The target was a DUF1310 family protein from Streptococcus: MKLFLWILVGFLFFNSLSDRKKVKQLQARVKKLQKTTKGENQMSVLLKELIGSKAKIRFDEEFSIAYEYTILAVDEEWVKISRELANGEIETKLVRVDNIIDLSF

The starting antibody Fv, with its heavy chain (HC) and light chain (LC) each numbered sequentially, was: VH: EVQLVQSGAEVKKPGESLKISCKGSGYGLNDLVIGWVRQMPGKGLEWMGLIDVEESVTEYSPSFQGQVTISADKSITTAYLQWSSLKASDTAMYYCARVNRKRGGALDSWGQGTLVTVSS VL: DIVMTQTPLSSPVTLGQPASISCRSSQSFSSEKSLRYLSWLQQRPGQPPRLLIYEVSNRFSGVPDRFSGSGAGTDFTLKISRVEAEDVGVYYCMQTLQYPLTFGGGTKVEIK

This is the structural model for those sequences.
Amino acid sequence: MKLFLWILVGFLFFNSLSDRKKVKQLQARVKKLQKTTKGENQMSVLLKELIGSKAKIRFDEEFSIAYEYTILAVDEEWVKISRELANGEIETKLVRVDNIIDLSF
Amino acid sequence: EVQLVQSGAEVKKPGESLKISCKGSGYGLNDLVIGWVRQMPGKGLEWMGLIDVEESVTEYSPSFQGQVTISADKSITTAYLQWSSLKASDTAMYYCARVNRKRGGALDSWGQGTLVTVSS
Amino acid sequence: DIVMTQTPLSSPVTLGQPASISCRSSQSFSSEKSLRYLSWLQQRPGQPPRLLIYEVSNRFSGVPDRFSGSGAGTDFTLKISRVEAEDVGVYYCMQTLQYPLTFGGGTKVEIK
Repeated sequence: MKLFLWILVGFLFFNSLSDRKKVKQLQARVKKLQKTTKGENQMSVLLKELIGSKAKIRFDEEFSIAYEYTILAVDEEWVKISRELANGEIETKLVRVDNIIDLSF
Repeated sequence: EVQLVQSGAEVKKPGESLKISCKGSGYGLNDLVIGWVRQMPGKGLEWMGLIDVEESVTEYSPSFQGQVTISADKSITTAYLQWSSLKASDTAMYYCARVNRKRGGALDSWGQGTLVTVSS
Repeated sequence: DIVMTQTPLSSPVTLGQPASISCRSSQSFSSEKSLRYLSWLQQRPGQPPRLLIYEVSNRFSGVPDRFSGSGAGTDFTLKISRVEAEDVGVYYCMQTLQYPLTFGGGTKVEIK
């Protein structure tokens, strides 16, 4: 089971509160699923097409610079990327697709 | 504590090339990111772009893409701003500043500025 | 590009009186994480800029406590509780949320 789906399911299970609160949480869930499905479909599909290729990627964490990464593997929630650092070492990391704020190739 | 020292003022003619420098010193230089900022006479601050000095990775503001070159020499912890052909409209004060990634990209150390005057 | 709009353009102030500078962004800083990408700079006459406030409200080292920052969403404020002669200069907000990074147009603080 994908980690993102597990987290989403957990939020949905705790959605058994008052009717008003439940309606708000259902509305947020539908909006998030629509955004995630549309966004993940577009971004995940694009990233899957780029496996083996290089792309400049900027993440939503500390002030981020758009470094160039090789895309190694992609699923609906996660992307595995690598790049060669200036010292010759290979940095490899797994990041959430939702944390990408800029992509260019 | 990072300290930034820029090269001296320049008086140039249109069409001449120029490369100005920004040297970092002090402690904490291993993640140095240098931004360049233009201030035309009597005007506000304009972002030009940045460089990760260690990785030589740049970002340019669209207004300056293709107009200047940002580069670095990590062996002497120095960033550069370069024109291949100066115009009179390049007359300005040019600042370098350290982009502090752990403080949201705030510009927490500034060079003294390099005044570039381009006139016939 | 995110446009940062500062008001007022000029703020003449009597010594010892407060000053308040507004910065409005064209895009919302909608999450707590995005608030880290708003800062304030001071440029005294004839000097390079210096950092005053980072992450909306954090005073940088050596900045007097008469300076304070606040805001959320699209609206941010720098306040000087009691203006001193050394506070004369131009103040800029800056966003580091998106490339290209952008400054506000500046607000000149002067003594009346």

All structures and outcomes described here were predicted by a structural model, and none was verified by measurement.

When HC N100D with LC F60Y was modeled, the complex with the target was about as stable as before. Neither position made a lasting contact with the target before or after mutation, which probably explained why the added charge and hydroxyl mattered so little. The starting design remained the running best.

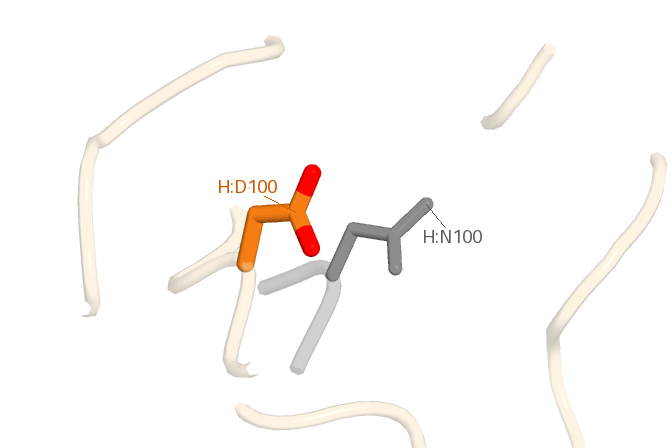
HC N100D, with no target residue near enough to draw; close-ups show the old side chain in gray, the new one in orange and any target residues in blue. In every panel, a dashed line is a polar contact in that particular model; the text counts only contacts that most of the models share.

The HC R101V/G104I mutant was predicted to bind less avidly than the running best and was dropped. HC R101 had hydrogen-bonded to target Y67 and the backbone of target F63, whereas valine kept only the packing against F63. HC I104 reached target E62, but HC K102 lost its salt bridge to that residue. Nonpolar contact seemed a poor substitute for these polar bonds.

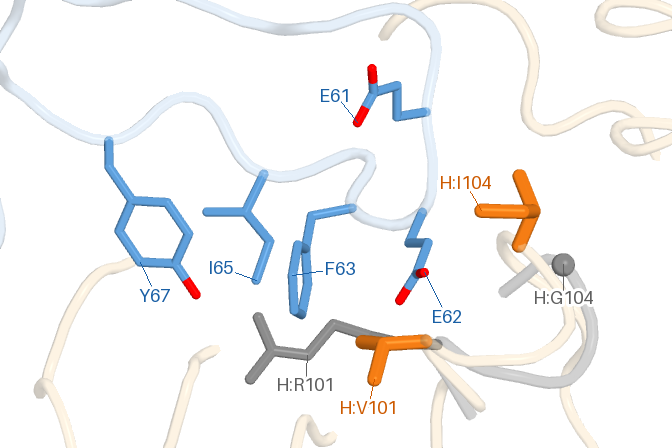
HC R101V/G104I, with target E61, E62, F63, I65 and Y67.

For this binder, HC R101M/K102M was predicted to hinder binding, so the running best stood. HC M101 lay against target F63, S64 and I65 without arginine's hydrogen bonds, and HC M102 touched target E62 without lysine's salt bridge. Methionine offered length but no charge, a likely disadvantage beside an acidic loop.

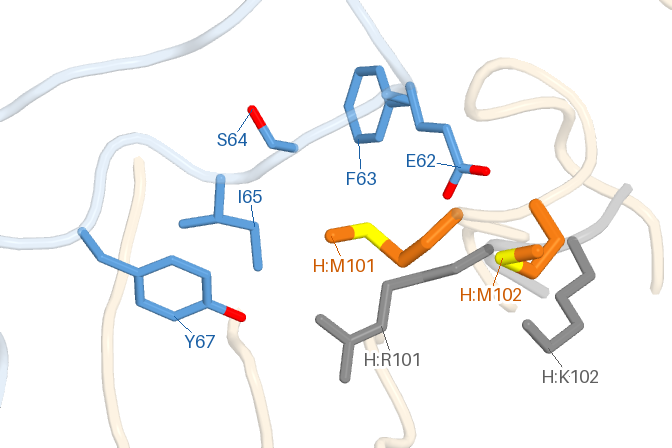
HC R101M/K102M, with target E62, F63, S64, I65 and Y67.

When HC D31G/L50F was modeled, the complex was stabilized, and this mutant became the running best. HC position 31 made no stable contact in either form. HC F50 met target F63 and I65 as leucine had, and its broader ring may have fitted this hydrophobic pair better, although the mutations were not tested separately. HC R101 gained contacts with the same pair, and LC R36 came against target E62, while the HC K102 salt bridge disappeared.

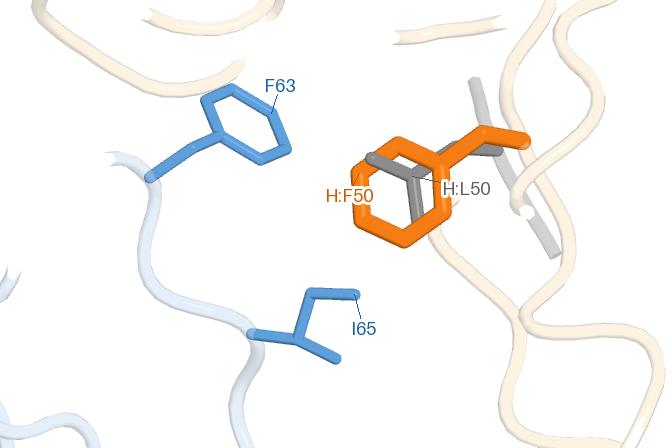
HC L50F, with target F63 and I65.

The HC V33P/D52A/R101Y mutant was expected to bind far less avidly than the running best and was discarded. HC V33 had touched target I65, HC D52 and R101 had both hydrogen-bonded to target Y67, and the arginine had also paired with target E61. The mutant could not be placed reliably on the target, so disruption of this network was only a plausible cause.

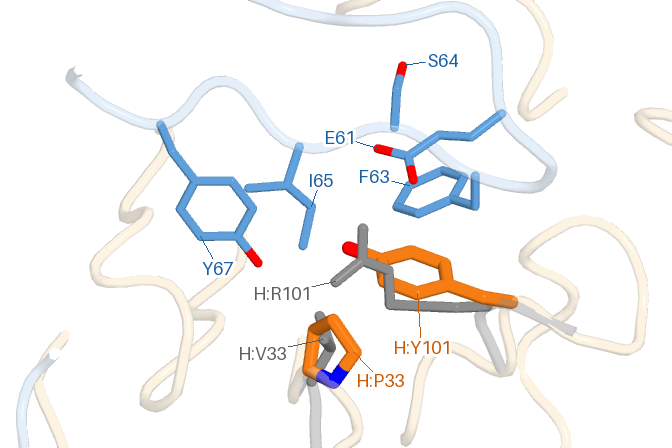
HC V33P/R101Y laid onto the earlier design's pose, with target E61, F63, S64, I65 and Y67.

For this binder, LC Y99D/L101W was computed to hinder binding severely and was not kept. LC Y99 had rested against target R58 and hydrogen-bonded to the backbone of target S64, while LC L101 had touched target F63. No dependable binding geometry emerged. Aspartate may have lacked the reach of tyrosine, and tryptophan may have crowded target F63.

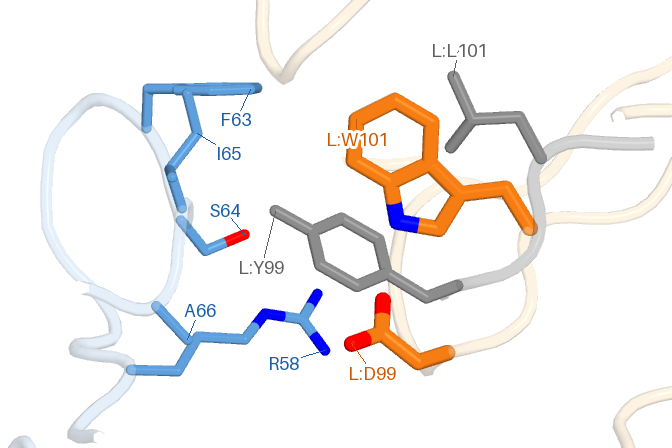
LC Y99D/L101W, with target R58, F63, S64, I65 and A66.

When HC R101V/G104L/G105Y was modeled, the complex was greatly destabilized, leaving the running best unchanged. The mutations removed the arginine that bonded to target E61, F63 and Y67, and enlarged two glycines that had only grazed the target loop. Lost bonds and crowding were both possible causes, but the mutant's placement was too uncertain to tell.

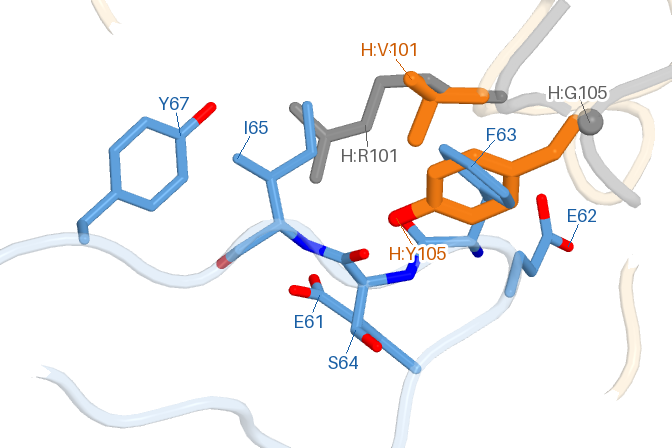
HC R101V/G105Y laid onto the earlier design's pose, with target E61 through I65 and Y67.

The mutant combining HC V33Y with LC Y37R was predicted to bind more avidly and became the running best. HC V33 had touched only target I65, whereas tyrosine spanned target F63, S64 and I65 and hydrogen-bonded to Y67 and the I65 backbone. LC R37 kept a hydrogen bond to the backbone of target E61 and traded contact with E62 for F63. As the binder shifted, HC E59 formed a salt bridge with target R58, although HC R101 lost several contacts. Both the larger aromatic surface and the positive charge near the acidic loop could have contributed.

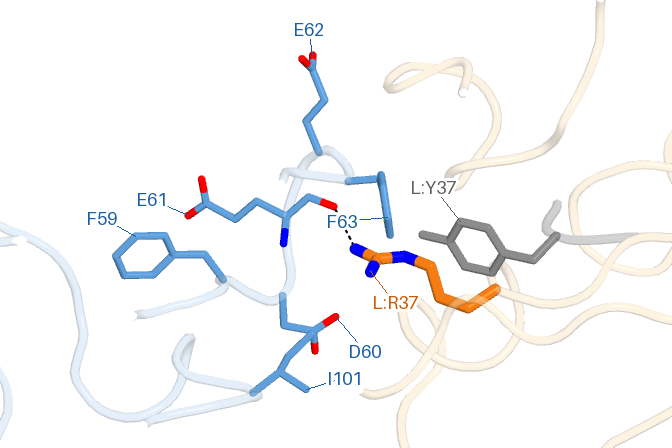
LC Y37R, with target F59, D60, E61, E62, F63 and I101.

For this binder, HC E54Q/G104Y with LC V56A was predicted to help binding, and all three mutations entered the running best. HC position 54 only brushed target A86 before and after, HC Y104 lacked even glycine's faint contact with target F63, and LC position 56 made no lasting contact. These local contacts did not explain the gain. It may have come from a shift that brought HC W47 and R101 against target F63 and paired that arginine with target E61, at the cost of several HC Y33 contacts.

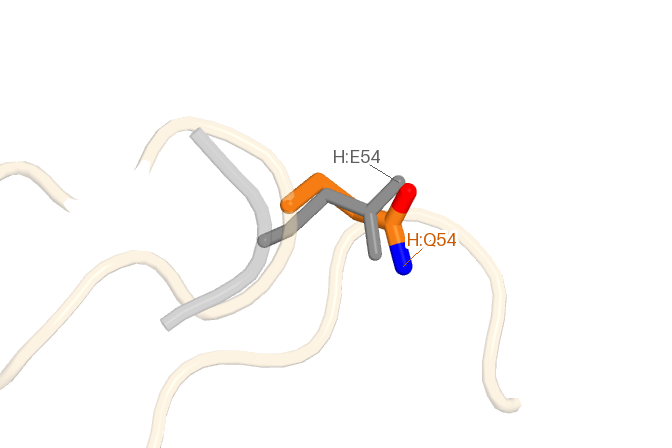
HC E54Q, with no target residue near enough to draw.

When HC E55D/V99N was modeled, the complex was strongly destabilized, and the mutant was set aside. HC E55 had lain against target Y67, L85 and A86, paired with target R83 and hydrogen-bonded to the A86 backbone. Aspartate, one methylene shorter, kept only the salt bridge, suggesting that reach mattered as well as charge. HC N99 still met target F63, but placed a polar amide by its ring. The binder also moved, losing its salt bridges to target R58 and E61.

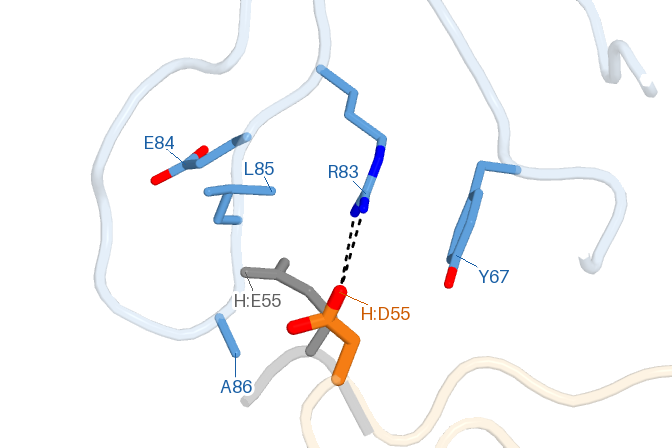
HC E55D, with target Y67, R83, E84, L85 and A86.

The HC F50Y/G105L mutant was expected to bind much less avidly than the running best and was dropped. HC Y50 hydrogen-bonded to the backbone of target S64 and I65 but left F63, while HC L105 merely skimmed target S64. In the altered pose, HC W47 and V99 also left target F63. The new hydrogen bonds apparently could not repay the lost packing around that ring.

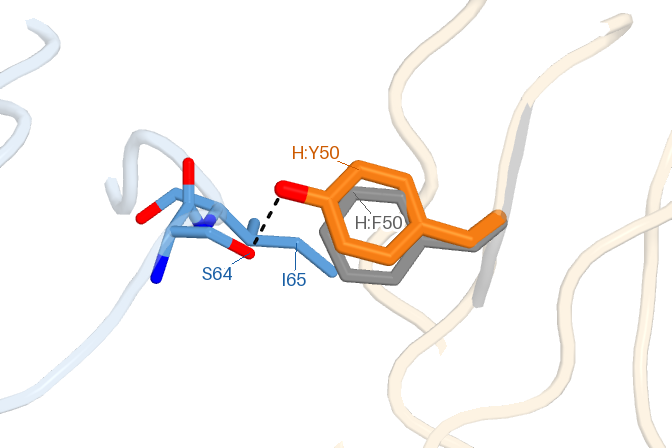
HC F50Y, with the old binder laid onto the new pose beside target S64 and I65.

For this binder, HC D52V/R101L/A106V was computed to hinder binding greatly, so the running best stood. Aliphatic side chains replaced the aspartate that bonded to target Y67 and the arginine that paired with target E61, while HC A106, at the fringe of target F63, grew larger. With no trustworthy pose for the mutant, the loss of polar partners remained a likely but unconfirmed explanation.

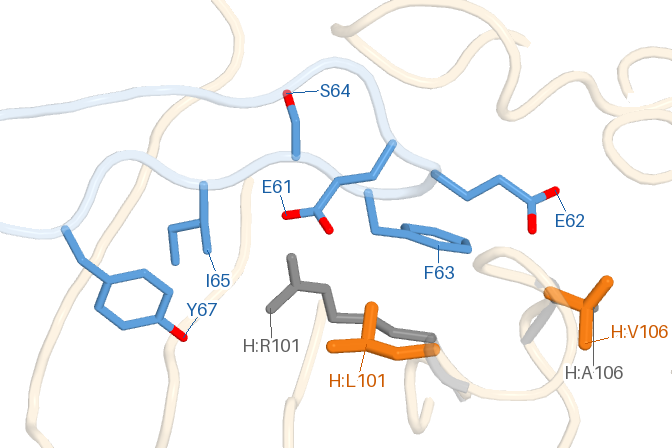
HC R101L/A106V laid onto the earlier design's pose, with target E61 through I65 and Y67.

When HC R101M/G105Y with LC R37K was modeled, the complex was severely destabilized, and none of the mutations was kept. HC M101 retained none of arginine's contacts. LC K37 paired with target E61, whereas LC R37 had paired with target D60. HC Y105 packed and hydrogen-bonded at target F63, but the binder shifted and HC W47, V99 and L107 all lost that residue. The tyrosine may have displaced the ring from its pocket.

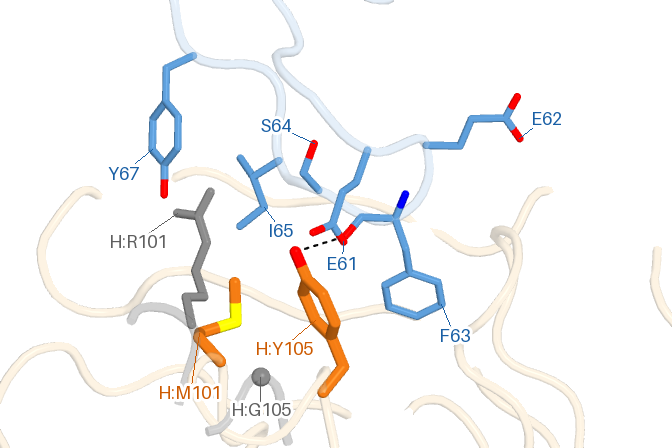
HC R101M/G105Y, with target E61 through I65 and Y67.

The HC V57L/G105H mutant was predicted to bind less avidly than the running best and was discarded. HC L57 touched target I65 and Y67 as valine had, HC H105 settled against target E62, and LC R37 gained a salt bridge there. However, HC E55 lost target L85 and HC E59 lost target I65, suggesting that the extra bulk disturbed neighboring contacts.

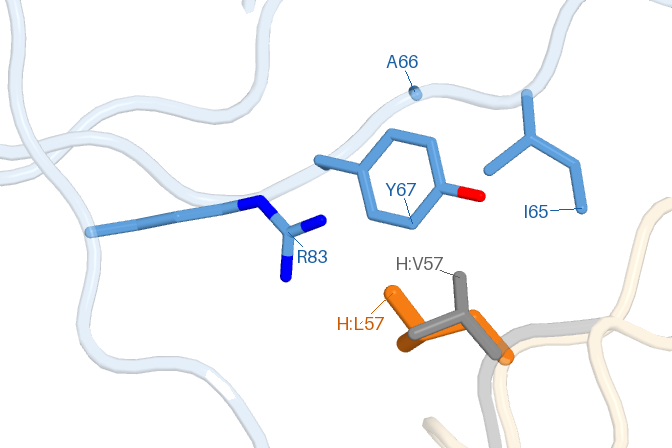
HC V57L, with target I65, A66, Y67 and R83.

For this binder, HC T58Y with LC T96R was expected to hinder binding and was not carried forward. HC position 58 stayed at the margin of target I65, and LC R96 preserved threonine's contact with target F63. Yet HC W47 came away from target F63, and LC R37 stopped packing against target E61 and E62. A long, charged side chain may have fitted poorly at the pocket's edge.

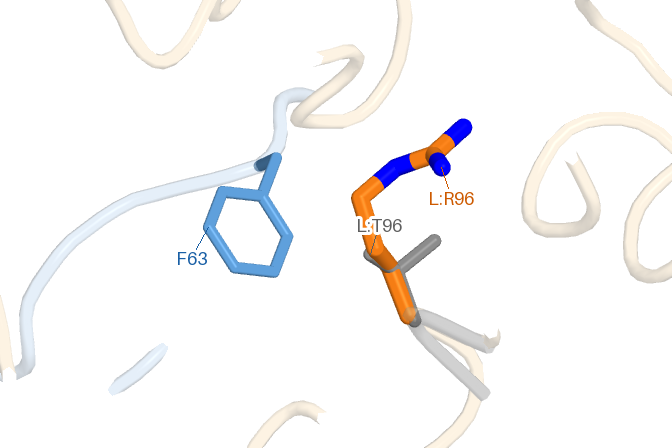
LC T96R, with the old binder laid onto the new pose beside target F63.

When HC D52Y/T58Y with LC L101M was modeled, the complex was greatly destabilized, and the running best was retained. HC D52 had hydrogen-bonded to target Y67, HC T58 had scarcely reached target I65, and LC L101 had rested on target F63. The new contacts could not be established. Every mutant replacing HC D52 had lacked a reliable pose, hinting that this small polar residue mattered, though it never changed alone.

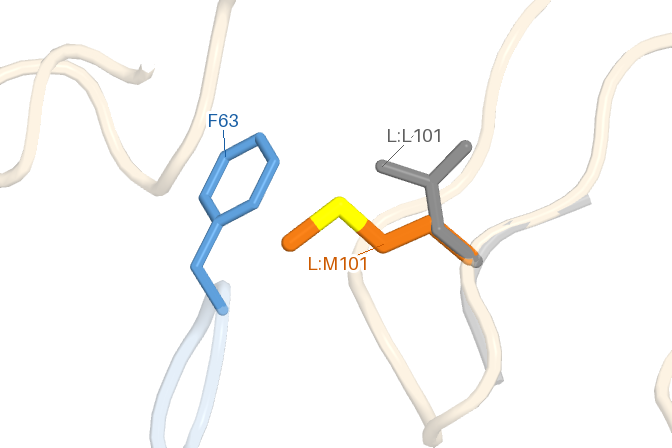
LC L101M laid onto the earlier design's pose, with target F63.

The HC E59W/L107M mutant was predicted to bind far less avidly than the running best and was dropped. HC W59 covered target I65, A66 and Y67 and hydrogen-bonded to the A66 backbone, but gave up glutamate's salt bridge with target R58. HC M107 lost leucine's contact with target F63, and HC W47 left that ring too. Broader aromatic contact apparently did not offset the missing charge pair and looser pocket.

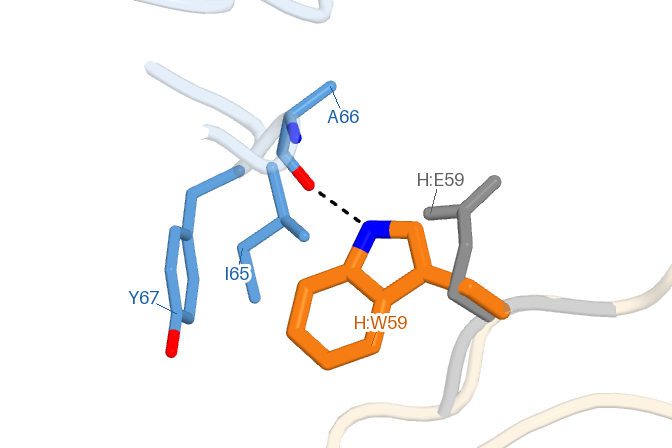
HC E59W, with the old binder laid onto the new pose beside target I65, A66 and Y67.

For this binder, HC Y33A/E55D was computed to hinder binding severely and was not kept. Alanine lost the tyrosine's hydrogen bond to target Y67, and HC D55 again held only the salt bridge with target R83. HC D52 also stopped packing against target Y67, so weakened support around that residue was a likely cause.

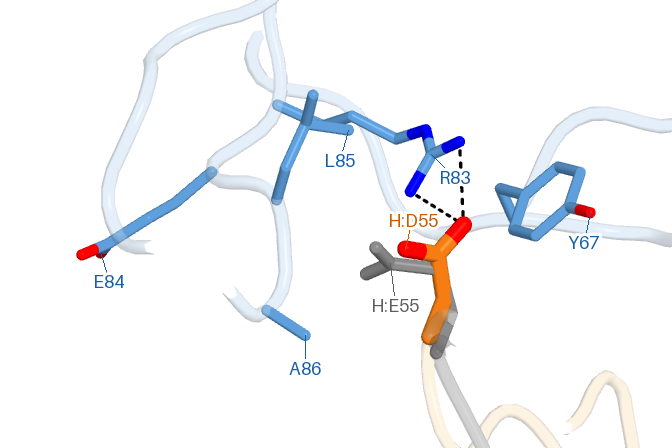
HC E55D, with target Y67, R83, E84, L85 and A86.

The overall best design carried HC D31G/V33Y/L50F/E54Q/G104Y and LC Y37R/V56A. It was predicted to bind far better than the starting design, with moderate confidence in the modeled interface.

Its sequence was: VH: EVQLVQSGAEVKKPGESLKISCKGSGYGLNGLYIGWVRQMPGKGLEWMGFIDVQESVTEYSPSFQGQVTISADKSITTAYLQWSSLKASDTAMYYCARVNRKRYGALDSWGQGTLVTVSS VL: DIVMTQTPLSSPVTLGQPASISCRSSQSFSSEKSLRRLSWLQQRPGQPPRLLIYEASNRFSGVPDRFSGSGAGTDFTLKISRVEAEDVGVYYCMQTLQYPLTFGGGTKVEIK

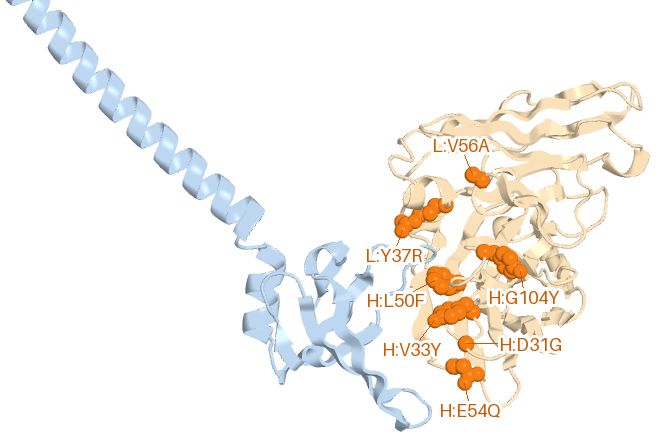
The whole final complex, with the target in pale blue, the binder in pale orange and side chains that differ from the start as orange spheres.

The predictions favored a largely hydrophobic pocket around target F63, formed by HC W47, F50, V99 and L107 with LC T96 and L101. Beside it, HC F50 and V57 covered target I65, while the hydroxyl of HC Y33 and the carboxylate of HC D52 hydrogen-bonded to target Y67. They also favored long, complementary charged side chains around this core: arginines at HC 101 and LC 37 for target E61 and D60, and glutamates at HC 55 and HC 59 for target R83 and R58.

Because mutations always came in groups, preferences at single positions remained inferences. With that limit, the predictions disfavored replacing HC R101 or D52, shortening HC E55, enlarging HC G105 and trading HC E59 for an aromatic residue. They also weighed against added polarity or bulk that disturbed the pocket around target F63, even when it brought new contacts.